# Mutating a nanobody against a WbqC-like protein

The site on this WbqC-like family protein from Alteromonadales posed a mixed chemical problem. Aromatic and aliphatic side chains lay among acidic and basic ones, many on loops, so a binder had to cover nonpolar surface while accommodating charges of both signs. All structures and outcomes described here came from computational prediction, and none was measured in a laboratory.

Target sequence: MILSVMQPTYLPWLGYFALIQSADKFVFLDDVKLEKSDWHIRNRIKAKNQPLMLSCHVSTPNGRSAATIENTPFVKETVWKKKHLKSIYENYNKTDYFEELFPVLSSVFEKDKLNTVAEFNIALIKALMDYIGINTPTFISSKLSNVEGVKDSRLVSLCNILDCDVYLSPIGAKDYIEEFTPGGQLVKNNIDVYYQNFEHPEYLQRNGNFESHLSVIDCLFNIGPSKANELIKCSTKKAHHYADFY

Starting nanobody: QVQLQESGGGLVQPGGSLRLSCAASGLISSILDMGWFRQAPGKEREFVAMIDVQGDYTDYADSVKGRFTISRDNGKNTVYLQMDSLKPEDTAVYYCAAVLISDMEAFGRSRFTSWGQGTQVTVSS

The predicted pose of the binder on its target:
């Protein structure tokens, strides 16, 4: 059984969903530090001829050092949510899949009870997974019992709790996992380690030259859920075994 | 590949100002966020400021908020750090860093995968 773990981010890019689709079980790692410069509260969409950054507005009532993705609320004035929906409307209303995707997004944006970064991001990601047709079982790290450890030891704990003996990591986490020994604590605990090999595809994208690494909603608005599902599969290449880097 | 070159460091009195520059060269089209980190002797490297590719979103460490201003000139492929009201605790080597399009899979400090060589800032009487 293959486990993947990723922090819940705002309207993530295509490769995020490729990671979920490649796993047997997926964990939203929400009980880790929130960084305001990270993708937790921002991502890009296509505007007329260039990307536009959308940034959520959060508060840190107990200070930035205590802020986690799970415990960070949005500012009480949610005008930014309406502004984000307006930007999405203005830049995607002429795309082929606007009429079916926009209500999915607006429904989540308009829910009053999604008041933290974790709640909002997870709701958006799960709605988008459902729209794409990705059915990987998902879990939330802050709601699992008996999770122990920090850094890669925490990943070991999650694998054991969820009965997974293979860990599939995003490539960007490699330096983190491999910091002290090949395969880190995962391999030391008999959990095999692979790294995602996702090659960002080009797809028909309106408004000028192709821009990669935008929010997945750019792909979905332009080519729809079925073609996006196939594109994710075709763009996911054979994963790298951790030992291949030595 | 992306190369980052810092300049503008030096010795300054408390309360003084400096402006750091970071010139980017190489594969410029791959650069998203740019930022500044600093490392004082015997301490870990810490975040100072960042600015997104369009210059519309900025973030600052609490210790510098209101005193430092990050800005970006994409026509010159340069990011600036204006440092005002400098204090002795601002003494550090300041590093320019960049987030690349292909490196969007990491979080925190690990997102910044391209680094300059650093420039020394010393705030002393």
């Amino acid at each position: 059984m293959i486990l993947s773990v990723m922090q819940p981010t705002y309207l993530p890019w295509l490769g995020y969903f490729a990671l979920i689709q490649s796993a047997d079980k997926f964990v939203f790692l929400d009980d880790v530090k929130l960084e305001k410069s990270d993708w937790h509260i921002r991502n890009r969409i296509k505007a007329k001829n260039q990307p536009l950054m959308l940034s959520c507005h959060v508060s840190t009532p107990n200070g930035r050092s205590a802020a986690t993705i799970e415990n960070t609320p949005f500012v009480k004035e949610t005008v930014w949510k309406k502004k984000h929906l307006k930007s999405i409307y203005e830049n995607y209303n002429k795309t082929d899949y606007f009429e079916e995707l926009f209500p999915v997004l607006s429904s989540v944006f308009e829910k009053d009870k999604l008041n933290t970064v974790a709640e909002f991001n997870i709701a958006l990601i799960k709605a988008l997974m459902d729209y794409i047709g990705i059915n990987t079982p998902t879990f939330i790290s802050s709601k699992l019992s008996n999770v122990e450890g920090v850094k890669d030891s925490r990943l070991v704990s999650l694998c054991n709790i969820l009965d997974c003996d293979v860990y599939l990591s995003p490539i960007g986490a490699k330096d983190y996992i491999e910091e002290f020994t090949p395969g880190g604590q995962l391999v030391k605990n008999n959990i095999d380690v692979y790294y995602q090999n996702f090659e960002h595809p080009e797809y028909l994208q309106r408004n000028g030259n192709f821009e990669s690494h935008l929010s997945v909603i750019d792909c979905l608005f332009n080519i729809g859920p079925s073609k996006a599902n196939e594109l994710i599969k075709c763009s996911t290449k054979k994963a790298h075994h951790y030992a291949d880097f030595y | 590949q992306v190369q980052l070159q810092e300049s503008g460091g030096g010795l300054v009195q408390p309360g003084g100002s400096l402006r750091l520059s970071c010139a980017a060269s190489g594969l410029i089209s791959s650069i998203l966020d740019m930022g500044w980190f600093r490392q004082a002797p015997g301490k870990e490297r810490e975040f100072v400021a960042m600015i997104d590719v369009q210059g519309d979103y900025t973030d600052y460490a609490d210790s510098v908020k209101g005193r430092f201003t990050i800005s970006r000139d994409n026509g010159k492929n340069t990011v600036y750090l204006q440092m005002d009201s400098l204090k002795p605790e601002d003494t550090a080597v300041y590093y320019c860093a960049a987030v690349l399009i292909s490196d969007m899979e990491a979080f925190g400090r690990s997102r910044f995968t391209s680094w300059g060589q650093g420039t020394q800032v010393t705030v002393s009487s």

Numbering runs sequentially along each chain rather than following an antibody scheme. Every mutation was in the nanobody, and each candidate was compared with its parent, the best design up to that point.

## L to W at position 32 and F to Y at position 107

Binder L32, in CDR1, lay against target W39 and R44, and F107, in CDR3, against target M6, Q7, T9, D38 and H40. The pair of mutations was a predicted downgrade to binding. The candidate could not be placed reliably on the target, so neither the added bulk nor the hydroxyl could be singled out.

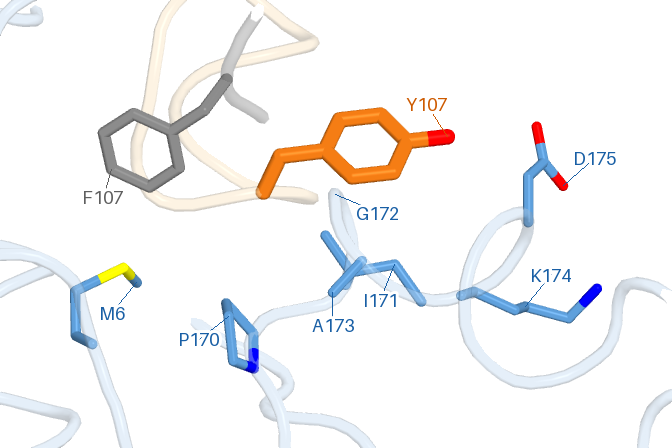
F to Y at position 107 near target M6 and P170–D175, with the variant laid onto the parent's pose (old side chain gray, new orange, target residues blue). The close-ups each come from a single predicted structure, whose polar contacts are dashed; the text goes by what most predictions agree on, which may be fewer bonds.

## D to S at position 52

Binder D52, in CDR2, only grazed target R42 and M53. With serine in place, predicted binding fell. No dependable binding mode emerged, and such light original contacts offered little explanation.

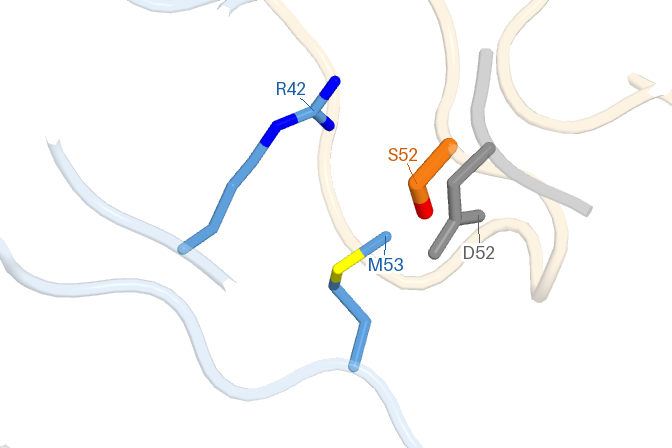
D to S at position 52, with target R42 and M53.

## M to I at position 34

Binder M34, in CDR1, had no consistent contact with the target. The modelled grip of the isoleucine variant tightened greatly, and it became the parent. I34 made no consistent contact either, but the pose moved: binder D52 and D56 engaged target M53, while Q54 and E105 lost hydrogen bonds to the target backbone. This residue normally points into the nanobody core, so the branched side chain may have repositioned the loops from within.

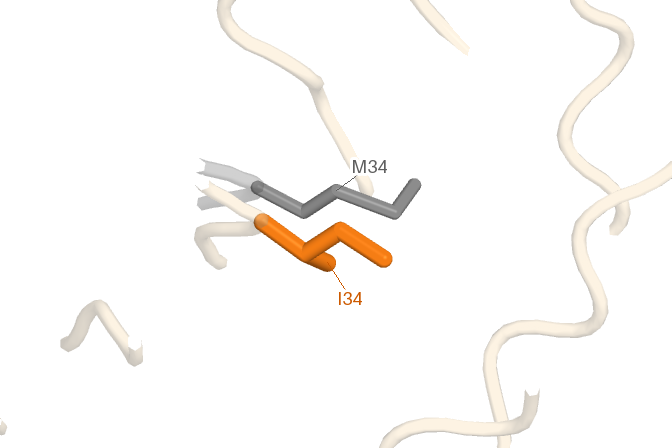
M to I at position 34, with no target residue near enough to draw.

## D to S at position 52 and G to S at position 108

Binder D52 now rested on target M53, and G108, in CDR3, brushed target W13 and W39. This candidate was a clear loser, with much weaker predicted binding. The pose shifted, S52 and D56 lost hold of target M53, and S108 only skimmed target G172. Serine at 52 had already been unfavorable alone, leaving the share of position 108 uncertain.

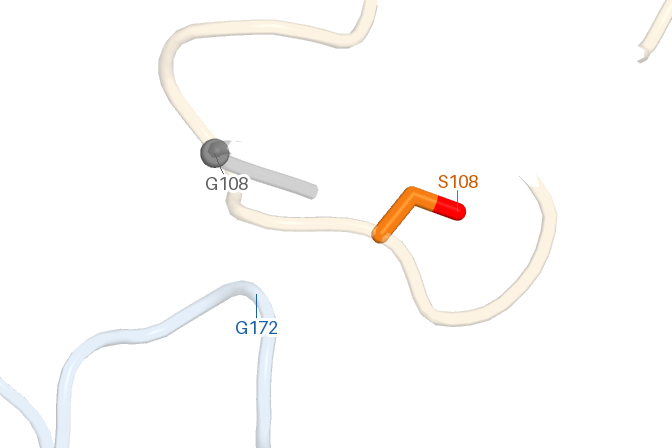
G to S at position 108 beside target G172, with the old binder laid onto the new pose.

## M to V at position 104

Binder M104, in CDR3, nestled against target W13, W39 and H213. Valine was a major downgrade to predicted binding. In an altered pose, it kept target W13 and H213 but traded packing on W39 for a backbone hydrogen bond. A long, flexible side chain probably filled this aromatic cluster better than a short, branched one.

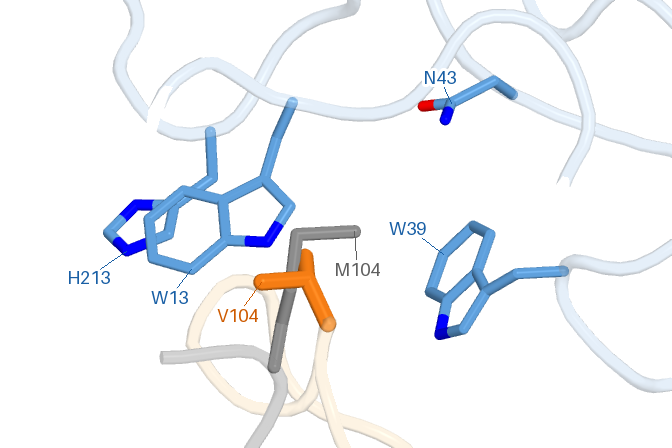
M to V at position 104, with target W13, W39, N43 and H213.

## Q to F at position 54 and I to K at position 101

Binder Q54, in CDR2, lay on target Q50 and P51, and I101, in CDR3, on target H213. With both mutations in place, predicted binding rose, and both were carried forward. F54 kept the same partners, while K101 retained target H213 and added a salt bridge to E211. The charge pair and a ring against proline were both plausible contributors, but were not separated.

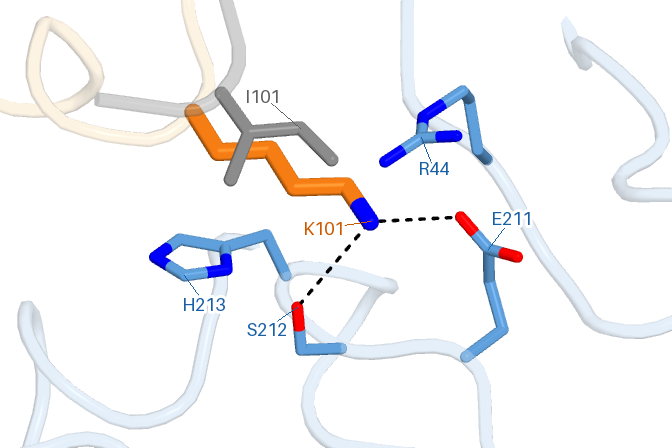
I to K at position 101, with target R44, E211, S212 and H213.

## L to F at position 32 and F to W at position 107

Binder L32 touched target W39, and F107 touched target M6 and Q7. The computed grip of this variant loosened sharply. Yet both rings reached further, F32 adding target R44 and H213, and W107 adding target L29, A173 and Y176. The wider contact did not explain the loss, although larger rings may have fitted with strain.

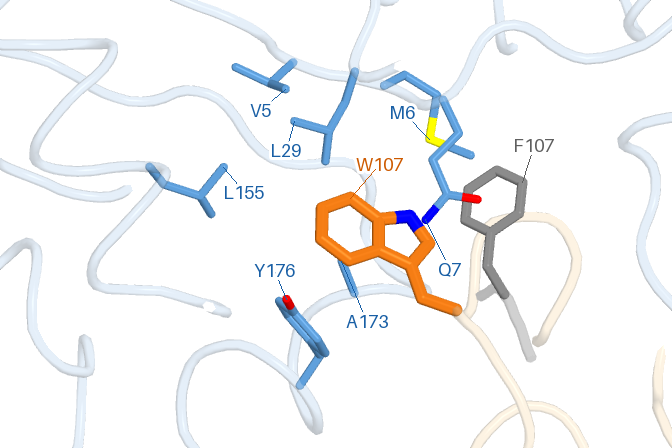
F to W at position 107, with target M6, Q7, L29, A173 and Y176 among the residues drawn.

## R to Y at position 111

Binder R111, in CDR3, formed a salt bridge with target D38 and a hydrogen bond to the S37 backbone, despite lying near the like-charged target R42. Tyrosine was a loser for predicted binding by a wide margin. It lay against target D38 and W39 without either polar interaction, and the pose changed. Ring packing apparently could not replace the charge pairing.

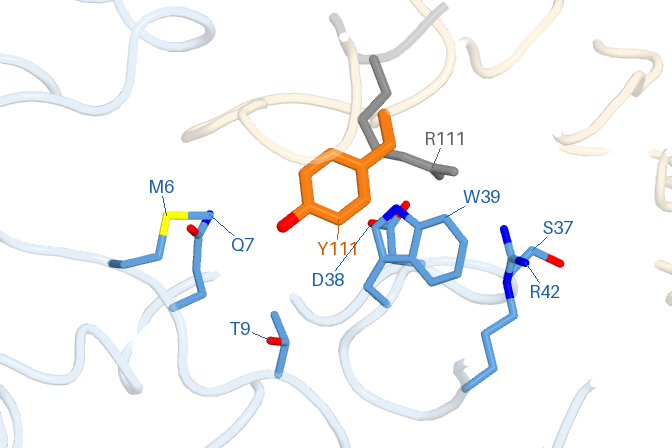
R to Y at position 111, with target S37, D38, W39 and R42 among the residues drawn.

## L to V at position 32 and D to F at position 52

Binder L32 contacted target W39, and D52 contacted target M53. Together the mutations were a downgrade to modelled binding. V32 met target R44 instead of W39, while F52 spread over target R44, P51 and M53. Losing the tryptophan contact or an acid near the arginines may have outweighed the added packing.

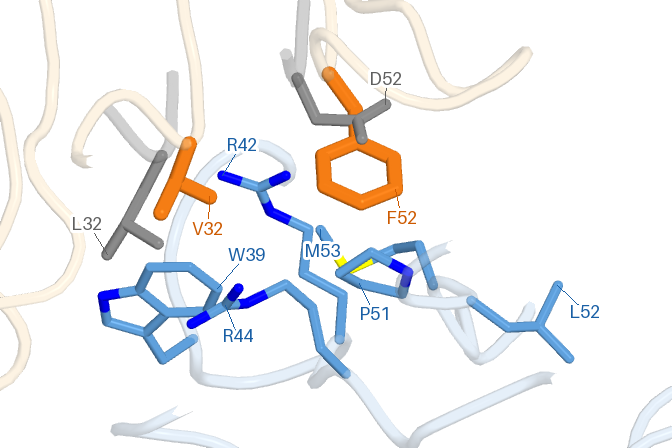
D to F at position 52 and L to V at position 32, with target W39, R42, R44 and P51–M53.

## M to H at position 104 and F to N at position 107

Binder M104 sat among target W13, W39 and H213, and F107 against target M6 and Q7. With histidine and asparagine in place, predicted binding fell steeply. H104 kept the same neighbors, but N107 made only glancing contacts, including target M6, P170 and Y176. A small amide probably left this largely nonpolar pocket underfilled, though the more polar histidine may also have contributed.

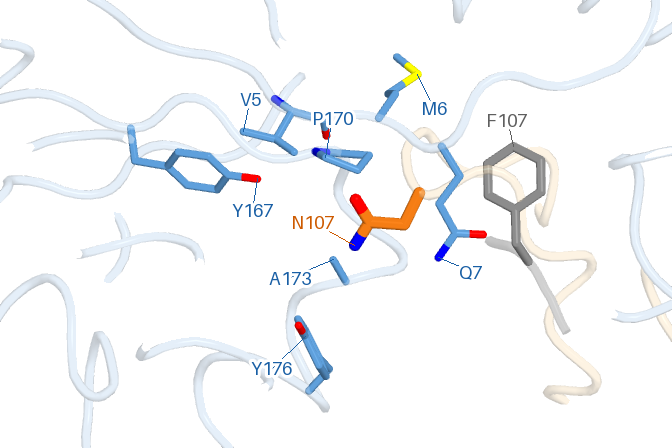
F to N at position 107 near target M6, Q7, P170 and Y176, with the old binder laid onto the new pose.

## D to R at position 52 and Y to F at position 57

Binder D52 touched target M53, while Y57, also in CDR2, hydrogen-bonded to the backbone of target K36 and lay against K36, R42 and S55. The predicted grip loosened greatly. No trustworthy pose was obtained, so repulsion from target arginines and loss of the tyrosine hydroxyl remained only possible causes.

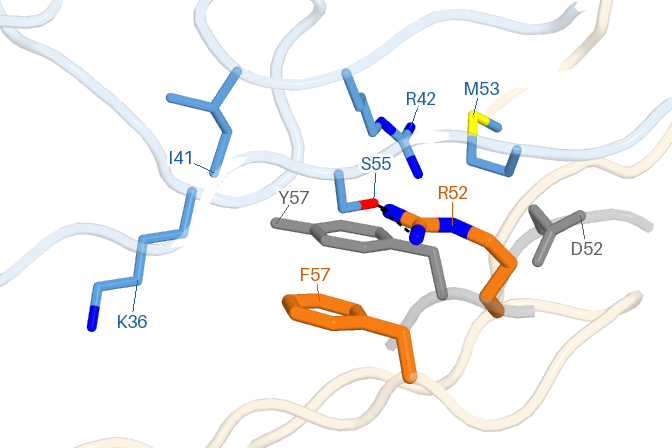
D to R at position 52 and Y to F at position 57, with target K36, I41, R42, M53 and S55.

## F to K at position 54 and K to E at position 101

Binder F54 covered target Q50 and P51, and K101 paired with target E211 while resting on H213. This candidate was a heavy loser for computed binding. K54 kept target Q50 and hydrogen-bonded to the P51 backbone, but E101 lost the salt bridge and scarcely reached target H213. An acid near target E211 was probably unfavorable, although the ring at 54 was lost simultaneously.

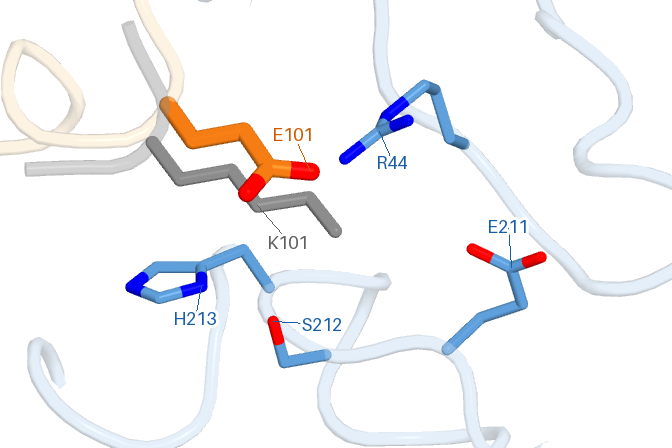
K to E at position 101, with target R44, E211, S212 and H213.

## D to S at position 56 and K to P at position 101

Binder D56, in CDR2, lay on target M53 and hydrogen-bonded to its backbone, and K101 contacted target E211 and H213. These mutations were a predicted downgrade to binding. S56 nearly lost target M53, and P101 kept only H213. Either missing polar interaction could have been responsible.

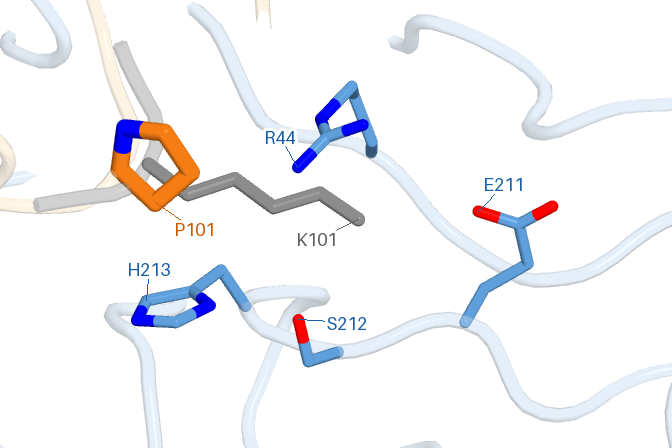
K to P at position 101, with target R44, E211, S212 and H213.

## D to S at position 33 and M to Q at position 50

Binder D33, in CDR1, formed a salt bridge with target R42, and M50, in CDR2, leaned on target S37. With both replaced, modelled binding dropped markedly. S33 had no lasting contact, and binder Q50 hydrogen-bonded to target S37. Binder D52 took over target R42 but left M53, a rearrangement that apparently did not compensate.

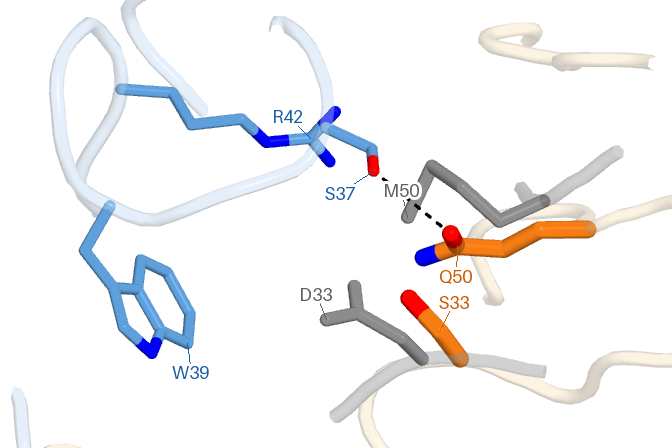
M to Q at position 50 and D to S at position 33, with target S37, W39 and R42.

## D to Q at position 59 and S to A at position 110

Binder D59, in CDR2, touched target K36, hydrogen-bonded to the S37 backbone and formed a salt bridge with R64, whereas S110, in CDR3, had no stable partner. The predicted grip tightened, and this candidate became the parent. Q59 lay against target K36 and S37 without the salt bridge, while A110 met target W39 and made a backbone hydrogen bond to D38. Binder L32 and D33 also engaged target R44. Closer seating may have offset the lost charge pair, but neither mutation was tested alone.

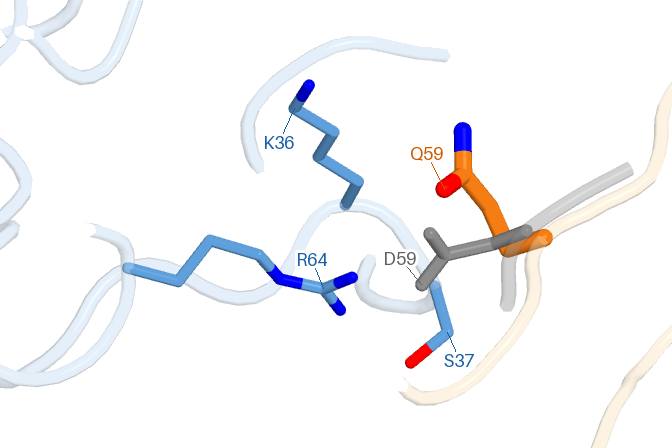
D to Q at position 59, with target K36, S37 and R64.

## A to Y at position 110

Binder A110 was tucked against target W39, with its backbone bonded to D38. Tyrosine was a pronounced loser for predicted binding. It contacted target S37, D38, W39 and R42, hydrogen-bonding to the last, but the backbone bond disappeared, as did hydrogen bonds from binder Y57 and Y60. The large ring probably disturbed the surrounding fit.

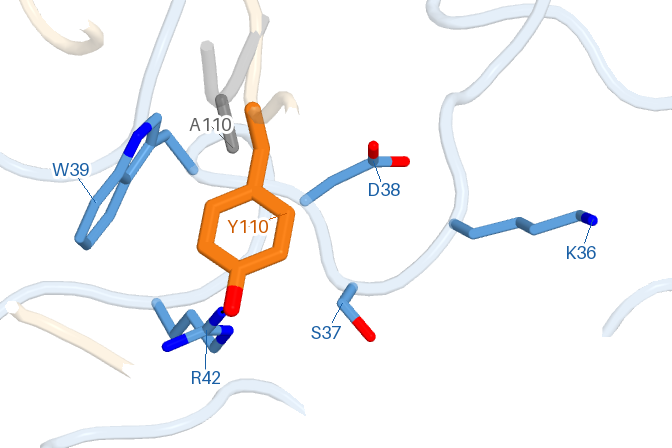
A to Y at position 110, with target K36–W39 and R42.

## V to M at position 53 and G to K at position 108

Binder V53, in CDR2, made no regular target contact, while G108 shared a backbone hydrogen bond with target W39. The pair was a large downgrade to expected binding. Binder M53 found no partner, and K108 lost the bond and merely grazed target W39. This turn may have needed glycine's small size, though both replacements tried at 108 came with another mutation.

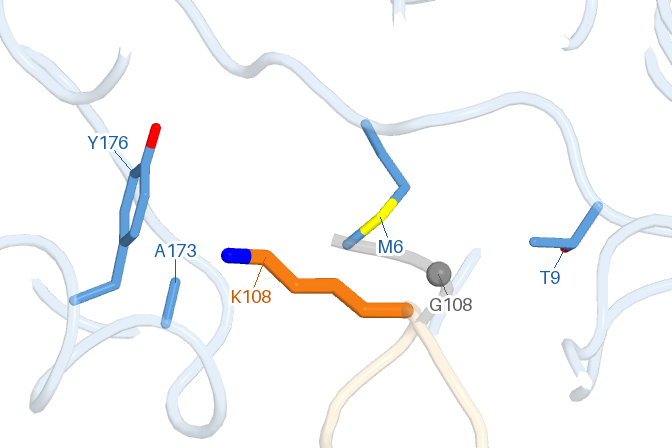
G to K at position 108, with target M6, T9, A173 and Y176.

## The best design

The best design carried M to I at position 34, Q to F at 54, D to Q at 59, I to K at 101 and S to A at 110. Its interface was modelled with confidence, and its predicted binding was far stronger than that of the starting nanobody.

Final nanobody: QVQLQESGGGLVQPGGSLRLSCAASGLISSILDIGWFRQAPGKEREFVAMIDVFGDYTQYADSVKGRFTISRDNGKNTVYLQMDSLKPEDTAVYYCAAVLKSDMEAFGRARFTSWGQGTQVTVSS

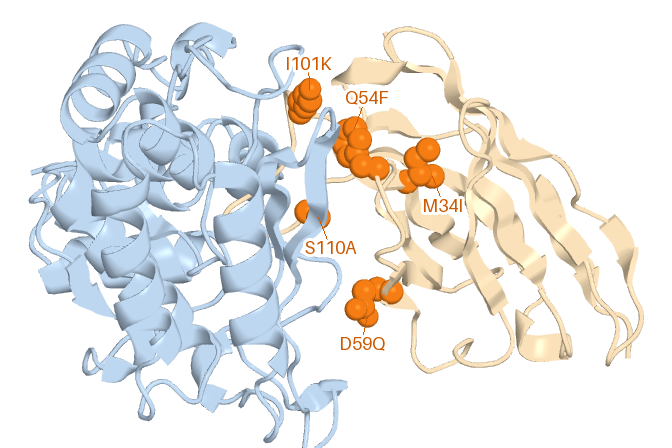
The final complex, with the target pale blue, the binder pale orange and side chains differing from the start as orange spheres.

## What the predictions favored at this site

The predictions favored nonpolar side chains of matched size: binder L32 on target W39 and R44, M104 among target W13, W39 and H213, and F107 against target Q7, L155, A173, Y176 and I177. Small residues at 108 and 110, glycine and alanine, accompanied backbone bonds to target W39 and D38. In CDR2, F54 covered target P51, Y57 bonded to the target K36 backbone, and Q59 lay on target K36 and S37. Isoleucine was favored at 34 despite making no steady contact.

Complementary charges surrounded this packing. Binder D33 faced target R42 and R44, D52 faced R44, and K101 faced E211. Binder R111 paired with target D175 in the final model, where R109 held target D38.

The predictions argued most directly against valine at 104, tyrosine at 110 or 111, and serine at 52. Paired mutations also cautioned against resizing 32 or 107, adding a side chain at 108, and removing or reversing the charges at 33 and 101. Additional contacts alone did not ensure stronger predicted binding.